# Reading the interface of a minibinder for a small fungal protein

Target, a small secreted protein from Sordariomycetes (possibly one domain of it): MHIPRLAALGAALTTTVKAFTPLNITALSTRNGYSVIECWQLTSVPVEARAALNYAVGGDLTRAEWSIIQPRTTVGEAWAPAVQLTVILNGLIRITSPAPPRNASQATPSPSSPGGSSGDDASARPAQTTAYIQPGTVSSSLVIAADLKNASAHAGHFTEFPGDEPTVLVQVPFAGDAAPEHVVLGEGPCERGSWGGGI

Starting minibinder, 87 residues long: MSKKEEIIKFIKENAKKGLTETISKEVASLSEEDLSQFGKGTDLYNALVALKNIAKYGEKASPGGVKQNRQAARFAIADILQAIEDN

Structure prediction before any mutation:
């Protein structure tokens, strides 16, 4: 058996950067005066402890509220009362945004009639999307609500708690309505969880 | 029959049989190209996307989350069926 030489030290030039799993959170945001659902990727880098990856979700927080909602509750159209983190512990939230018009049959966009400028960019209602916020998964238990009424007066979001069990939430406003730093990955809810999937 | 019509028929037939997991697995396998055939921004497209997301979340559900994930899938399937009826 021959002793191998040390001639391959140049392999140390492999610059492998350990990719961290980013944290993606479904968020209610605003576009053109409407509430919309977006997928936010937080820019915070997780801090590894022995047993955990710790993600900063936001800066200063004000307080926490424990909310209990009865089964099969429809709230209807609403806006974020403050920019806040919501964590679901039990139950189910169904969020549709922008909220459908009072006559839901008119929610489908249609081509305008030809015939000139009608200010259709001022009426450019974003495409409606739906998110389910549910406990017991890696990335579907969080939502950030940032669709303040003064920025989404044309339509808020539509909130339902359709499940057969009470919905239990913790709601935590960010100080100064300051959402965490993020990039927008796309419209609609986050498709995949942030833990274990690595993008 | 178009791909869109095949998907609708598959969903309707399996929903009549109560085969929620079969529907969820099929919808989860749809590409964005497949889904876009339903027209981005329509109720049917949005309901299909919602079900795909629920199915993907369910792949990593804790034992405690499985019940709520199944319930979310049932509601999303009902939304799909309603959107089919409305079209």
């Amino acid at each position: 058996m021959h002793i191998p030489r040390l001639a391959a030290l140049g392999a140390a030039l492999t610059t492998t950067v350990k990719a961290f799993t980013p944290l993606n959170i479904t968020a209610l945001s605003t576009r053109n005066g409407y509430s919309v659902i977006e997928c936010w990727q937080l820019t915070s880098v997780p801090v590894e402890a022995r047993a955990a990856l710790n993600y900063a979700v936001g800066g200063d927080l004000t307080r926490a509220e424990w909310s209990i909602i009865q089964p099969r509750t429809t709230v209807g159209e609403a806006w974020a009362p403050a920019v806040q983190l919501t964590v679901i512990l039990n139950g189910l939230i169904r969020i549709t945004s922008p909220a459908p018009p009072r006559n839901a049959s008119q929610a489908t966009p249609s081509p305008s009639s030809p015939g000139g400028s009608s200010g259709d960019d001022a009426s450019a209602r974003p495409a409606q999307t739906t998110a389910y916020i549910q406990p017991g998964t890696v990335s579907s238990s969080l939502v950030i609500a940032a669709d303040l009424k003064n920025a989404s007066a044309h339509a808020g979001h539509f909130t339902e708690f359709p499940g057969d069990e009470p919905t239990v939430l913790v709601q935590v406003p960010f100080a100064g309505d300051a959402a965490p730093e993020h990039v927008v990955l796309g419209e609609g809810p986050c498709e995949r969880g942030s833990w274990g999937g690595g993008i | 029959m178009s791909k869109k019509e095949e998907i609708i028929k598959f969903i309707k037939e399996n929903a009549k049989k109560g085969l929620t997991e079969t529907i969820s697995k099929e919808v989860a396998s749809l590409s964005e190209e497949d889904l876009s055939q339903f027209g981005k921004g329509t109720d049917l497209y949005n309901a299909l996307v919602a079900l795909k997301n629920i199915a993907k979340y369910g792949e990593k559900a804790s034992p405690g989350g499985v019940k709520q994930n199944r319930q979310a899938a049932r509601f999303a399937i009902a939304d799909i069926l309603q959107a089919i009826e409305d079209n």

The site spans strands and loops of the target. Leu92, Tyr132 and Pro162 offer a largely nonpolar patch, with Arg94 alongside. Around it lie the loop from Gln134 to Ser140, the acidic Asp164 and Glu165, and the stretch from Cys190 to Arg192. The binder meets this surface mainly through helices 4 and 5.

All structures and binding effects here are computed rather than measured, and may be mistaken. Each trial makes one substitution in the parent, meaning the best design so far, and is judged against it.

## Helix 5 and the neighbouring helices

Is N69H worth making in the binder? Probably not, as binding is predicted to fall. Asn69, on binder helix 5, hydrogen-bonds to the target's Gln134. The histidine variant cannot be placed reliably, so the fate of that bond is unknown. The parent stays.

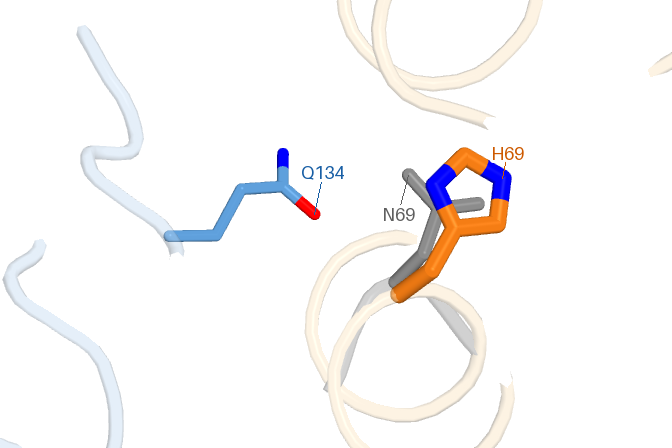
N69H overlaid on the parent's pose, with the old side chain gray, the new one orange and target Gln134 blue. These views use one predicted model apiece and draw its polar contacts as dashes; the description keeps to bonds found in a majority of the models.

Does the binder attach better after E32S? No, it is predicted to attach less well, and the substitution is dropped. Glu32, on binder helix 3, has no lasting contact with the target, and the serine variant yields no dependable complex. The contacts do not explain this loss.

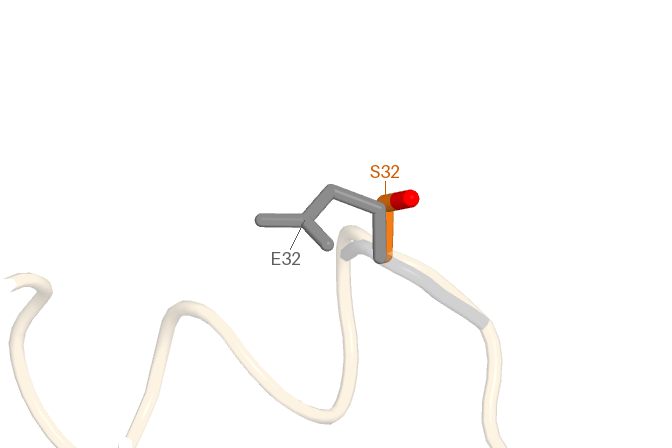
E32S overlaid on the parent's pose, with no target residue near enough to draw.

Would D79Q tighten or loosen the grip on the target? Loosen it, by prediction. Asp79, on binder helix 5, forms a salt bridge with target Arg94 and a hydrogen bond to Tyr132. The variant's position is uncertain, but glutamine is neutral, so the missing charge is a plausible cause. Aspartate is kept.

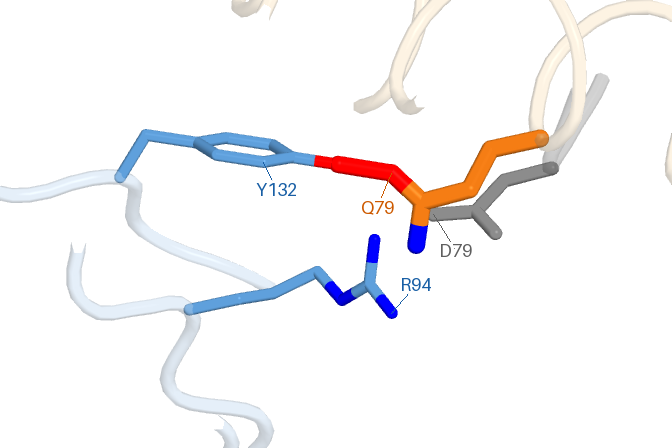
D79Q beside target Arg94 and Tyr132.

Does binding get better or worse with I54E? Worse, the prediction says. Ile54, on binder helix 4, rests against target Tyr132. No trustworthy arrangement emerges for glutamate, whose charge would probably be costly to shield from water beside an aromatic ring. The parent is unchanged.

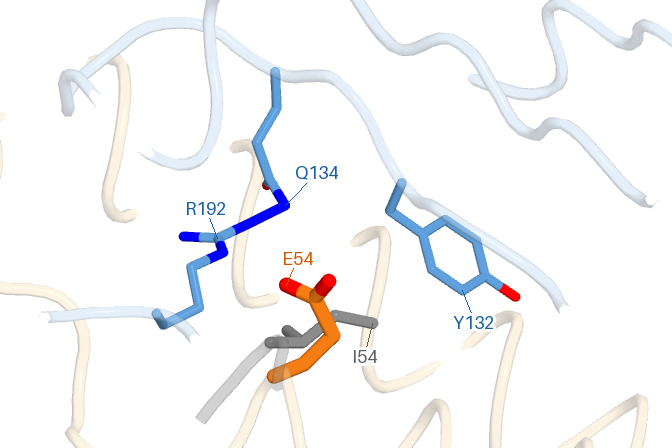
I54E with target Tyr132, Gln134 and Arg192.

Would R74Q be worthwhile? Probably not; weaker binding is expected, and arginine remains. Arg74, on binder helix 5, only grazes target Asp164, and the glutamine variant has no well-defined placement. Losing a positive charge near an acidic loop may matter, though so faint a contact is thin evidence.

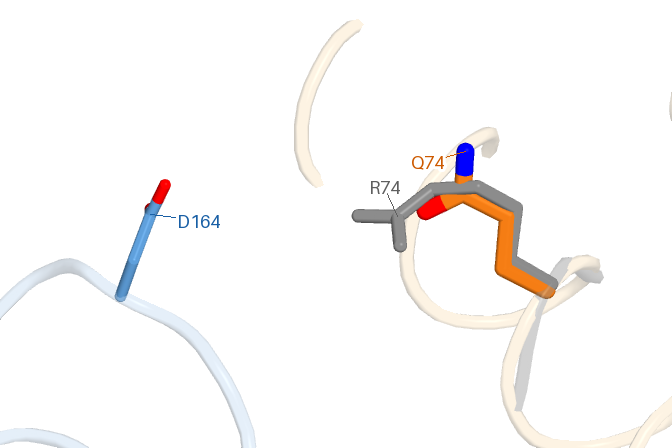
R74Q near target Asp164.

## Around the target's Pro135 and Tyr132

After G65Y, does the binder hold on better than before? Yes, it is predicted to hold far better, and this variant becomes the parent. Gly65, on binder helix 5, merely brushes target Pro135 and Gly136, whereas tyrosine lies against Pro135. Aromatic rings pair well with proline, and replacing glycine may also steady the helix.

Elsewhere, binder Asn53 trades its contact with target Glu191 for hydrogen bonds to the backbone of Cys190 and Arg192. A close approach of like charges between binder Lys56 and target Arg192 disappears, as does binder Tyr57's bond to Cys190. The benefit may therefore come partly from a shift in the whole fit.

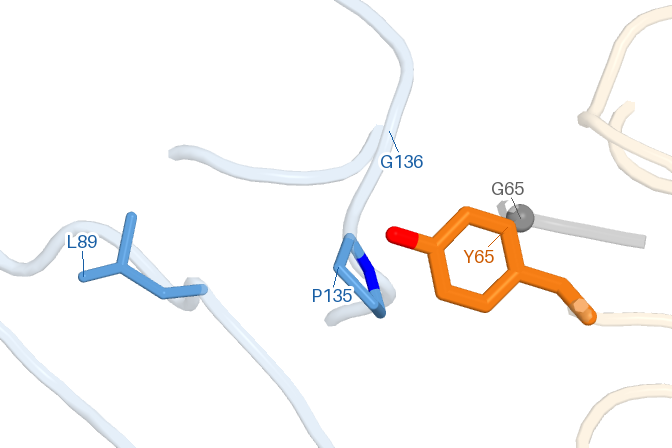
G65Y with target Leu89, Pro135 and Gly136.

Is the grip tighter or looser with Y57D? Much looser, as computed, so the parent stands. Tyr57, on binder helix 4, nestles among target Gln134, Pro135, Thr137, Ser140 and Arg192, and hydrogen-bonds to the Pro135 backbone. Aspartate bonds to Gln134 and Ser140 and forms a salt bridge with Arg192, but loses Pro135. The new polar links apparently cannot replace the broad surface of the ring.

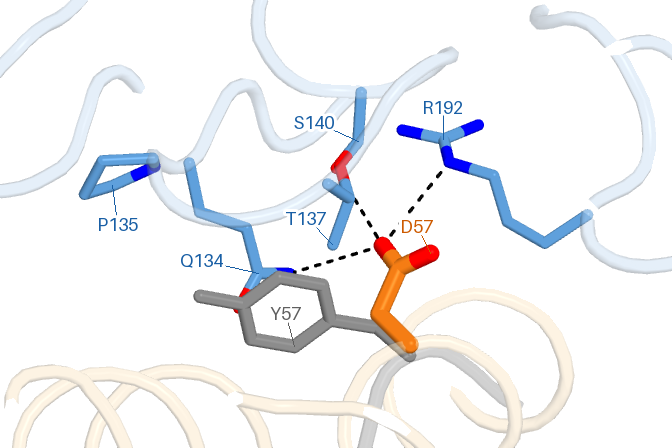
Y57D among target Gln134, Pro135, Thr137, Ser140 and Arg192.

Does A76I make binding worse or better? Far worse, according to the prediction. Ala76, on binder helix 5, sits against target Tyr132 and hydrogen-bonds to it through its own backbone. The isoleucine variant finds no reliable fit, perhaps because a bulky, branched side chain prevents so close an approach. Alanine stays.

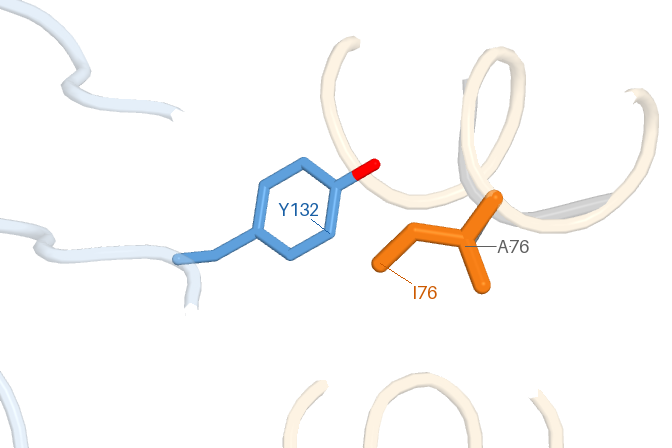
A76I overlaid on the parent's pose, beside target Tyr132.

Is there anything to gain from Y57L? Probably not; a large drop in binding is predicted. Binder Tyr57 spreads across the target loop around Pro135, while the leucine variant cannot be positioned with confidence. Leucine lacks both the flat ring and the hydroxyl, which suggests that nonpolar bulk alone is insufficient. Tyrosine is retained.

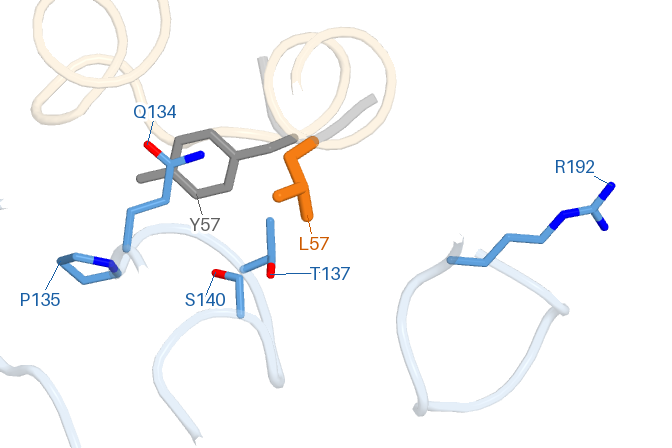
Y57L with target Gln134, Pro135, Thr137, Ser140 and Arg192.

Does F75M help the binder attach? Yes, better attachment is predicted, and the substitution is carried forward. Phe75, on binder helix 5, touches target Tyr132 and Pro162. Methionine keeps both and also reaches Arg94, possibly because a flexible chain follows this surface better than a rigid ring. The gain comes despite lost hydrogen bonds from binder Gln71 to the target's Asp164 backbone and from binder Ala76 to Tyr132.

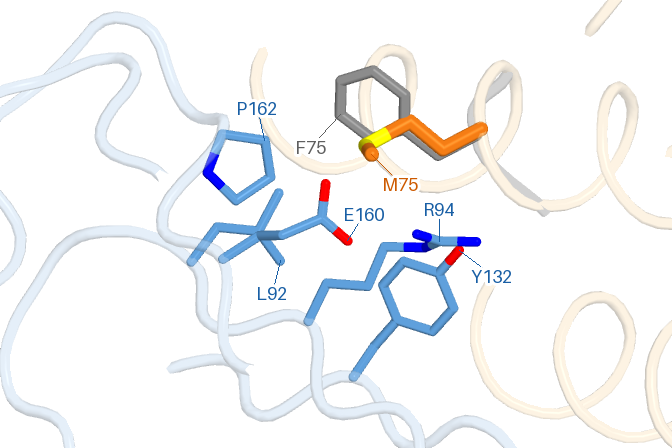
F75M with target Leu92, Arg94, Tyr132, Glu160 and Pro162.

## The amide side chains of helix 5

Would Q68N strengthen or weaken the grip? It is expected to weaken it greatly, and is set aside. Binder Gln68 leans on target Gly91 and Leu92 and hydrogen-bonds to the Gly91 backbone. Asparagine, one carbon shorter, keeps only Leu92, so reach seems to matter. Binder Lys67 gains a salt bridge with target Asp164, but binder Asn53 and Tyr57 both lose contacts.

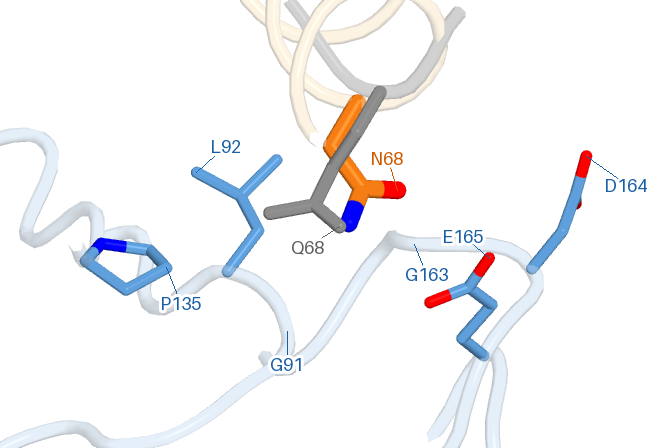
Q68N near target Gly91, Leu92, Pro135 and Asp164.

Is binding better or worse when N69H is tried on the present parent? Much worse, as modelled, so Asn69 stays. Like asparagine, histidine hydrogen-bonds to target Gln134; it also presses against that residue and bonds to the Pro135 backbone. However, binder Asn53 loses its bonds to target Cys190 and Arg192, and binder Lys56 again approaches Arg192's like charge. The larger side chain may buy local contacts at the expense of the fit elsewhere.

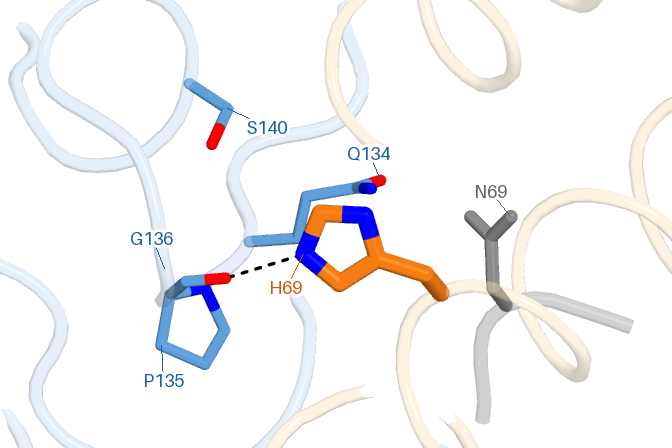
N69H with target Gln134, Pro135, Gly136 and Ser140.

Is Q68Y worth adopting? Probably not, since binding is predicted to fall sharply. Tyrosine preserves binder Gln68's bond to the target's Gly91 backbone, adds bonds to Asn90 and Glu165, and touches Pro135 in place of Leu92. Meanwhile binder Asn53 loses its bonds to target Arg192, and binder Ala50 leaves Tyr132. With both a shorter and a bulkier replacement faring badly, glutamine appears to suit the spacing, and it remains.

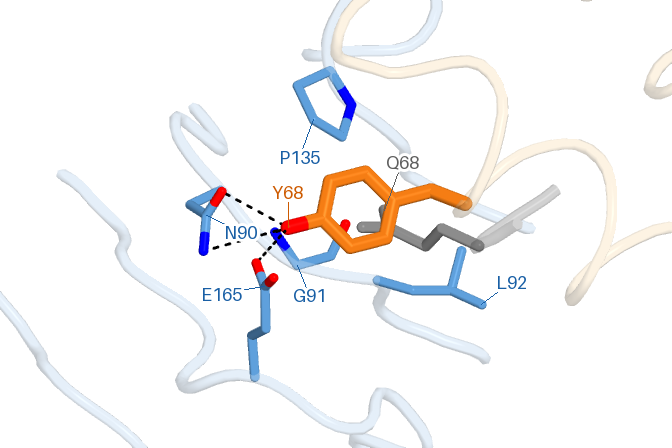
Q68Y with target Asn90, Gly91, Leu92, Pro135 and Glu165.

## Helices 3 and 4

Does the present parent attach better with E32S? No, it is predicted to attach about as before, and the substitution is not kept. Neither glutamate nor serine at this helix 3 position makes a persistent contact with the target. The same substitution is unfavourable in the starting design, so an outcome can depend on the parent.

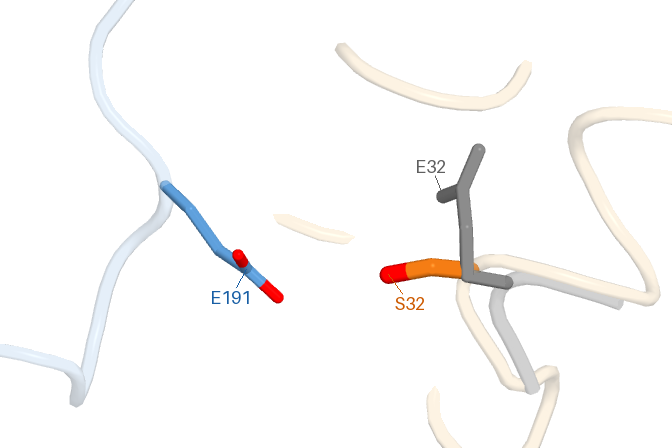
E32S with target Glu191.

Would Y57S loosen or tighten the binder's hold? Loosen it markedly, the computation suggests. The serine variant gives no credible complex, and its short side chain is unlikely to span the target surface that binder Tyr57 covers from Gln134 to Ser140. Together with aspartate and leucine, it points to a need for the large aromatic side chain, which the parent keeps.

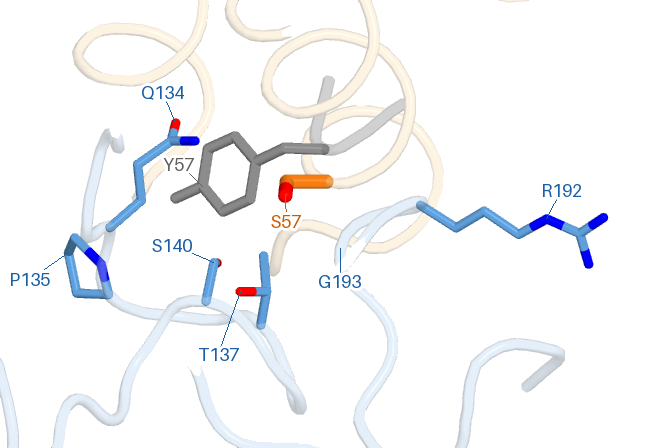
Y57S amid target Gln134, Pro135, Thr137, Ser140 and Arg192.

Does binding improve or decline with I54V? It is predicted to improve, and the variant becomes the parent. Valine, like binder Ile54, rests against target Tyr132. Elsewhere, binder Tyr65 gains a hydrogen bond to target Asn90, and binder Ala76 recovers its backbone bond to Tyr132. Binder Ala50 eases away from Tyr132, and binder Tyr57 from Arg192. Trimming a carbon while staying nonpolar may let the helices settle more comfortably.

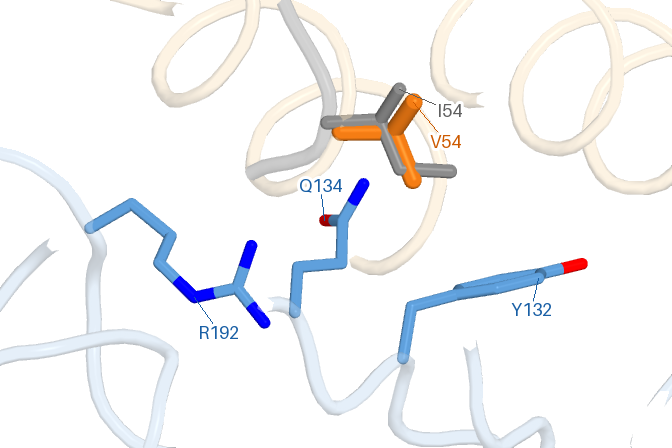
I54V with target Tyr132, Gln134 and Arg192.

Does K60I pay off? Not for binding, where little change is expected. Lys60, on binder helix 4, has no consistent partner on the target, while isoleucine reaches Thr137 and Ile199. The added nonpolar contact brings no evident benefit, for reasons the contacts leave unclear, and lysine stays.

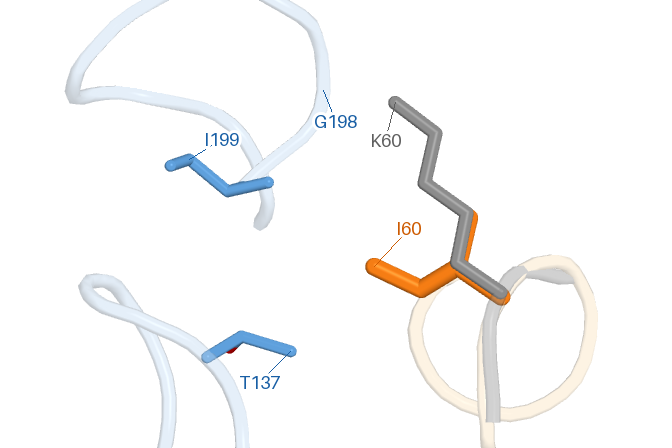
K60I near target Thr137, Gly198 and Ile199.

Does the binder attach more firmly after A50T? No, it is predicted to attach far less well, and the parent is kept. Ala50, on binder helix 4, just skims target Thr130 and Tyr132. Threonine presses against both and hydrogen-bonds to the Thr130 backbone, but binder Asn53 gives up its bonds to target Cys190 and Arg192 and touches Glu191 instead. The extra bulk may nudge helix 4 out of position.

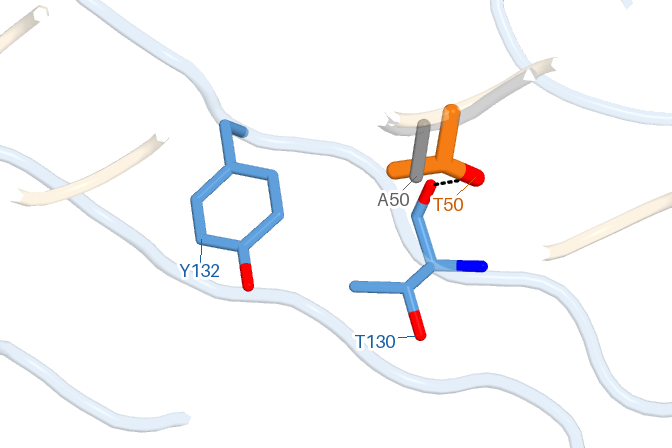
A50T beside target Thr130 and Tyr132.

## The whole interface

The best design carries I54V, G65Y and F75M. Its interface is modelled with confidence, and it is predicted to bind far better than the starting design.

Final sequence: MSKKEEIIKFIKENAKKGLTETISKEVASLSEEDLSQFGKGTDLYNALVALKNVAKYGEKASPGYVKQNRQAARMAIADILQAIEDN

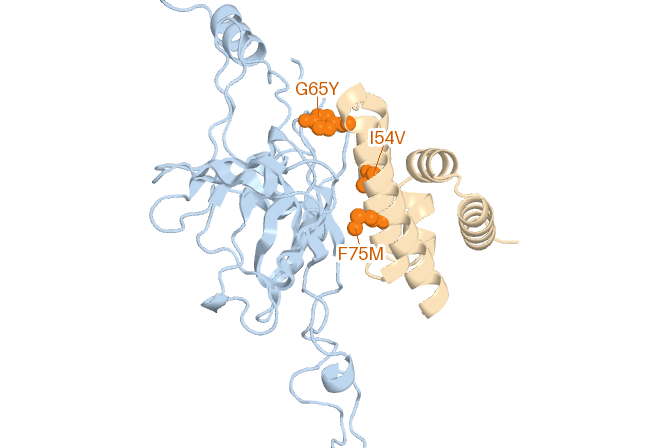
The final complex, with the target pale blue, the binder pale orange and the side chains changed by I54V, G65Y and F75M as orange spheres.

The predictions favour a binder that surrounds the target's Tyr132 with compact nonpolar side chains: valine at 54 and alanine at 50 and 76, alongside the untested Ala72. Next to these, they prefer a flexible methionine at 75 against target Arg94 and Pro162, and a negative charge at 79 to pair with Arg94. Around the target's Pro135 they favour tyrosine at both binder positions 57 and 65.

The preferred polar contacts come from amides of suitable length, with binder Gln68 reaching the target's Gly91 backbone and binder Asn69 meeting Gln134. Binder Asn53 is never substituted, but its bonds to target Cys190 and Arg192 look worth preserving, since several large predicted losses coincide with breaking some or all of them. Binder Arg74 is favoured over glutamine on weaker evidence.

The predictions argue against extra bulk at binder positions 50 and 76, a negative charge at 54, removing the charge at 79, losing the ring at 57, and resizing the amides at 68 and 69. A new local hydrogen bond is no assurance of better predicted binding when contacts elsewhere are lost.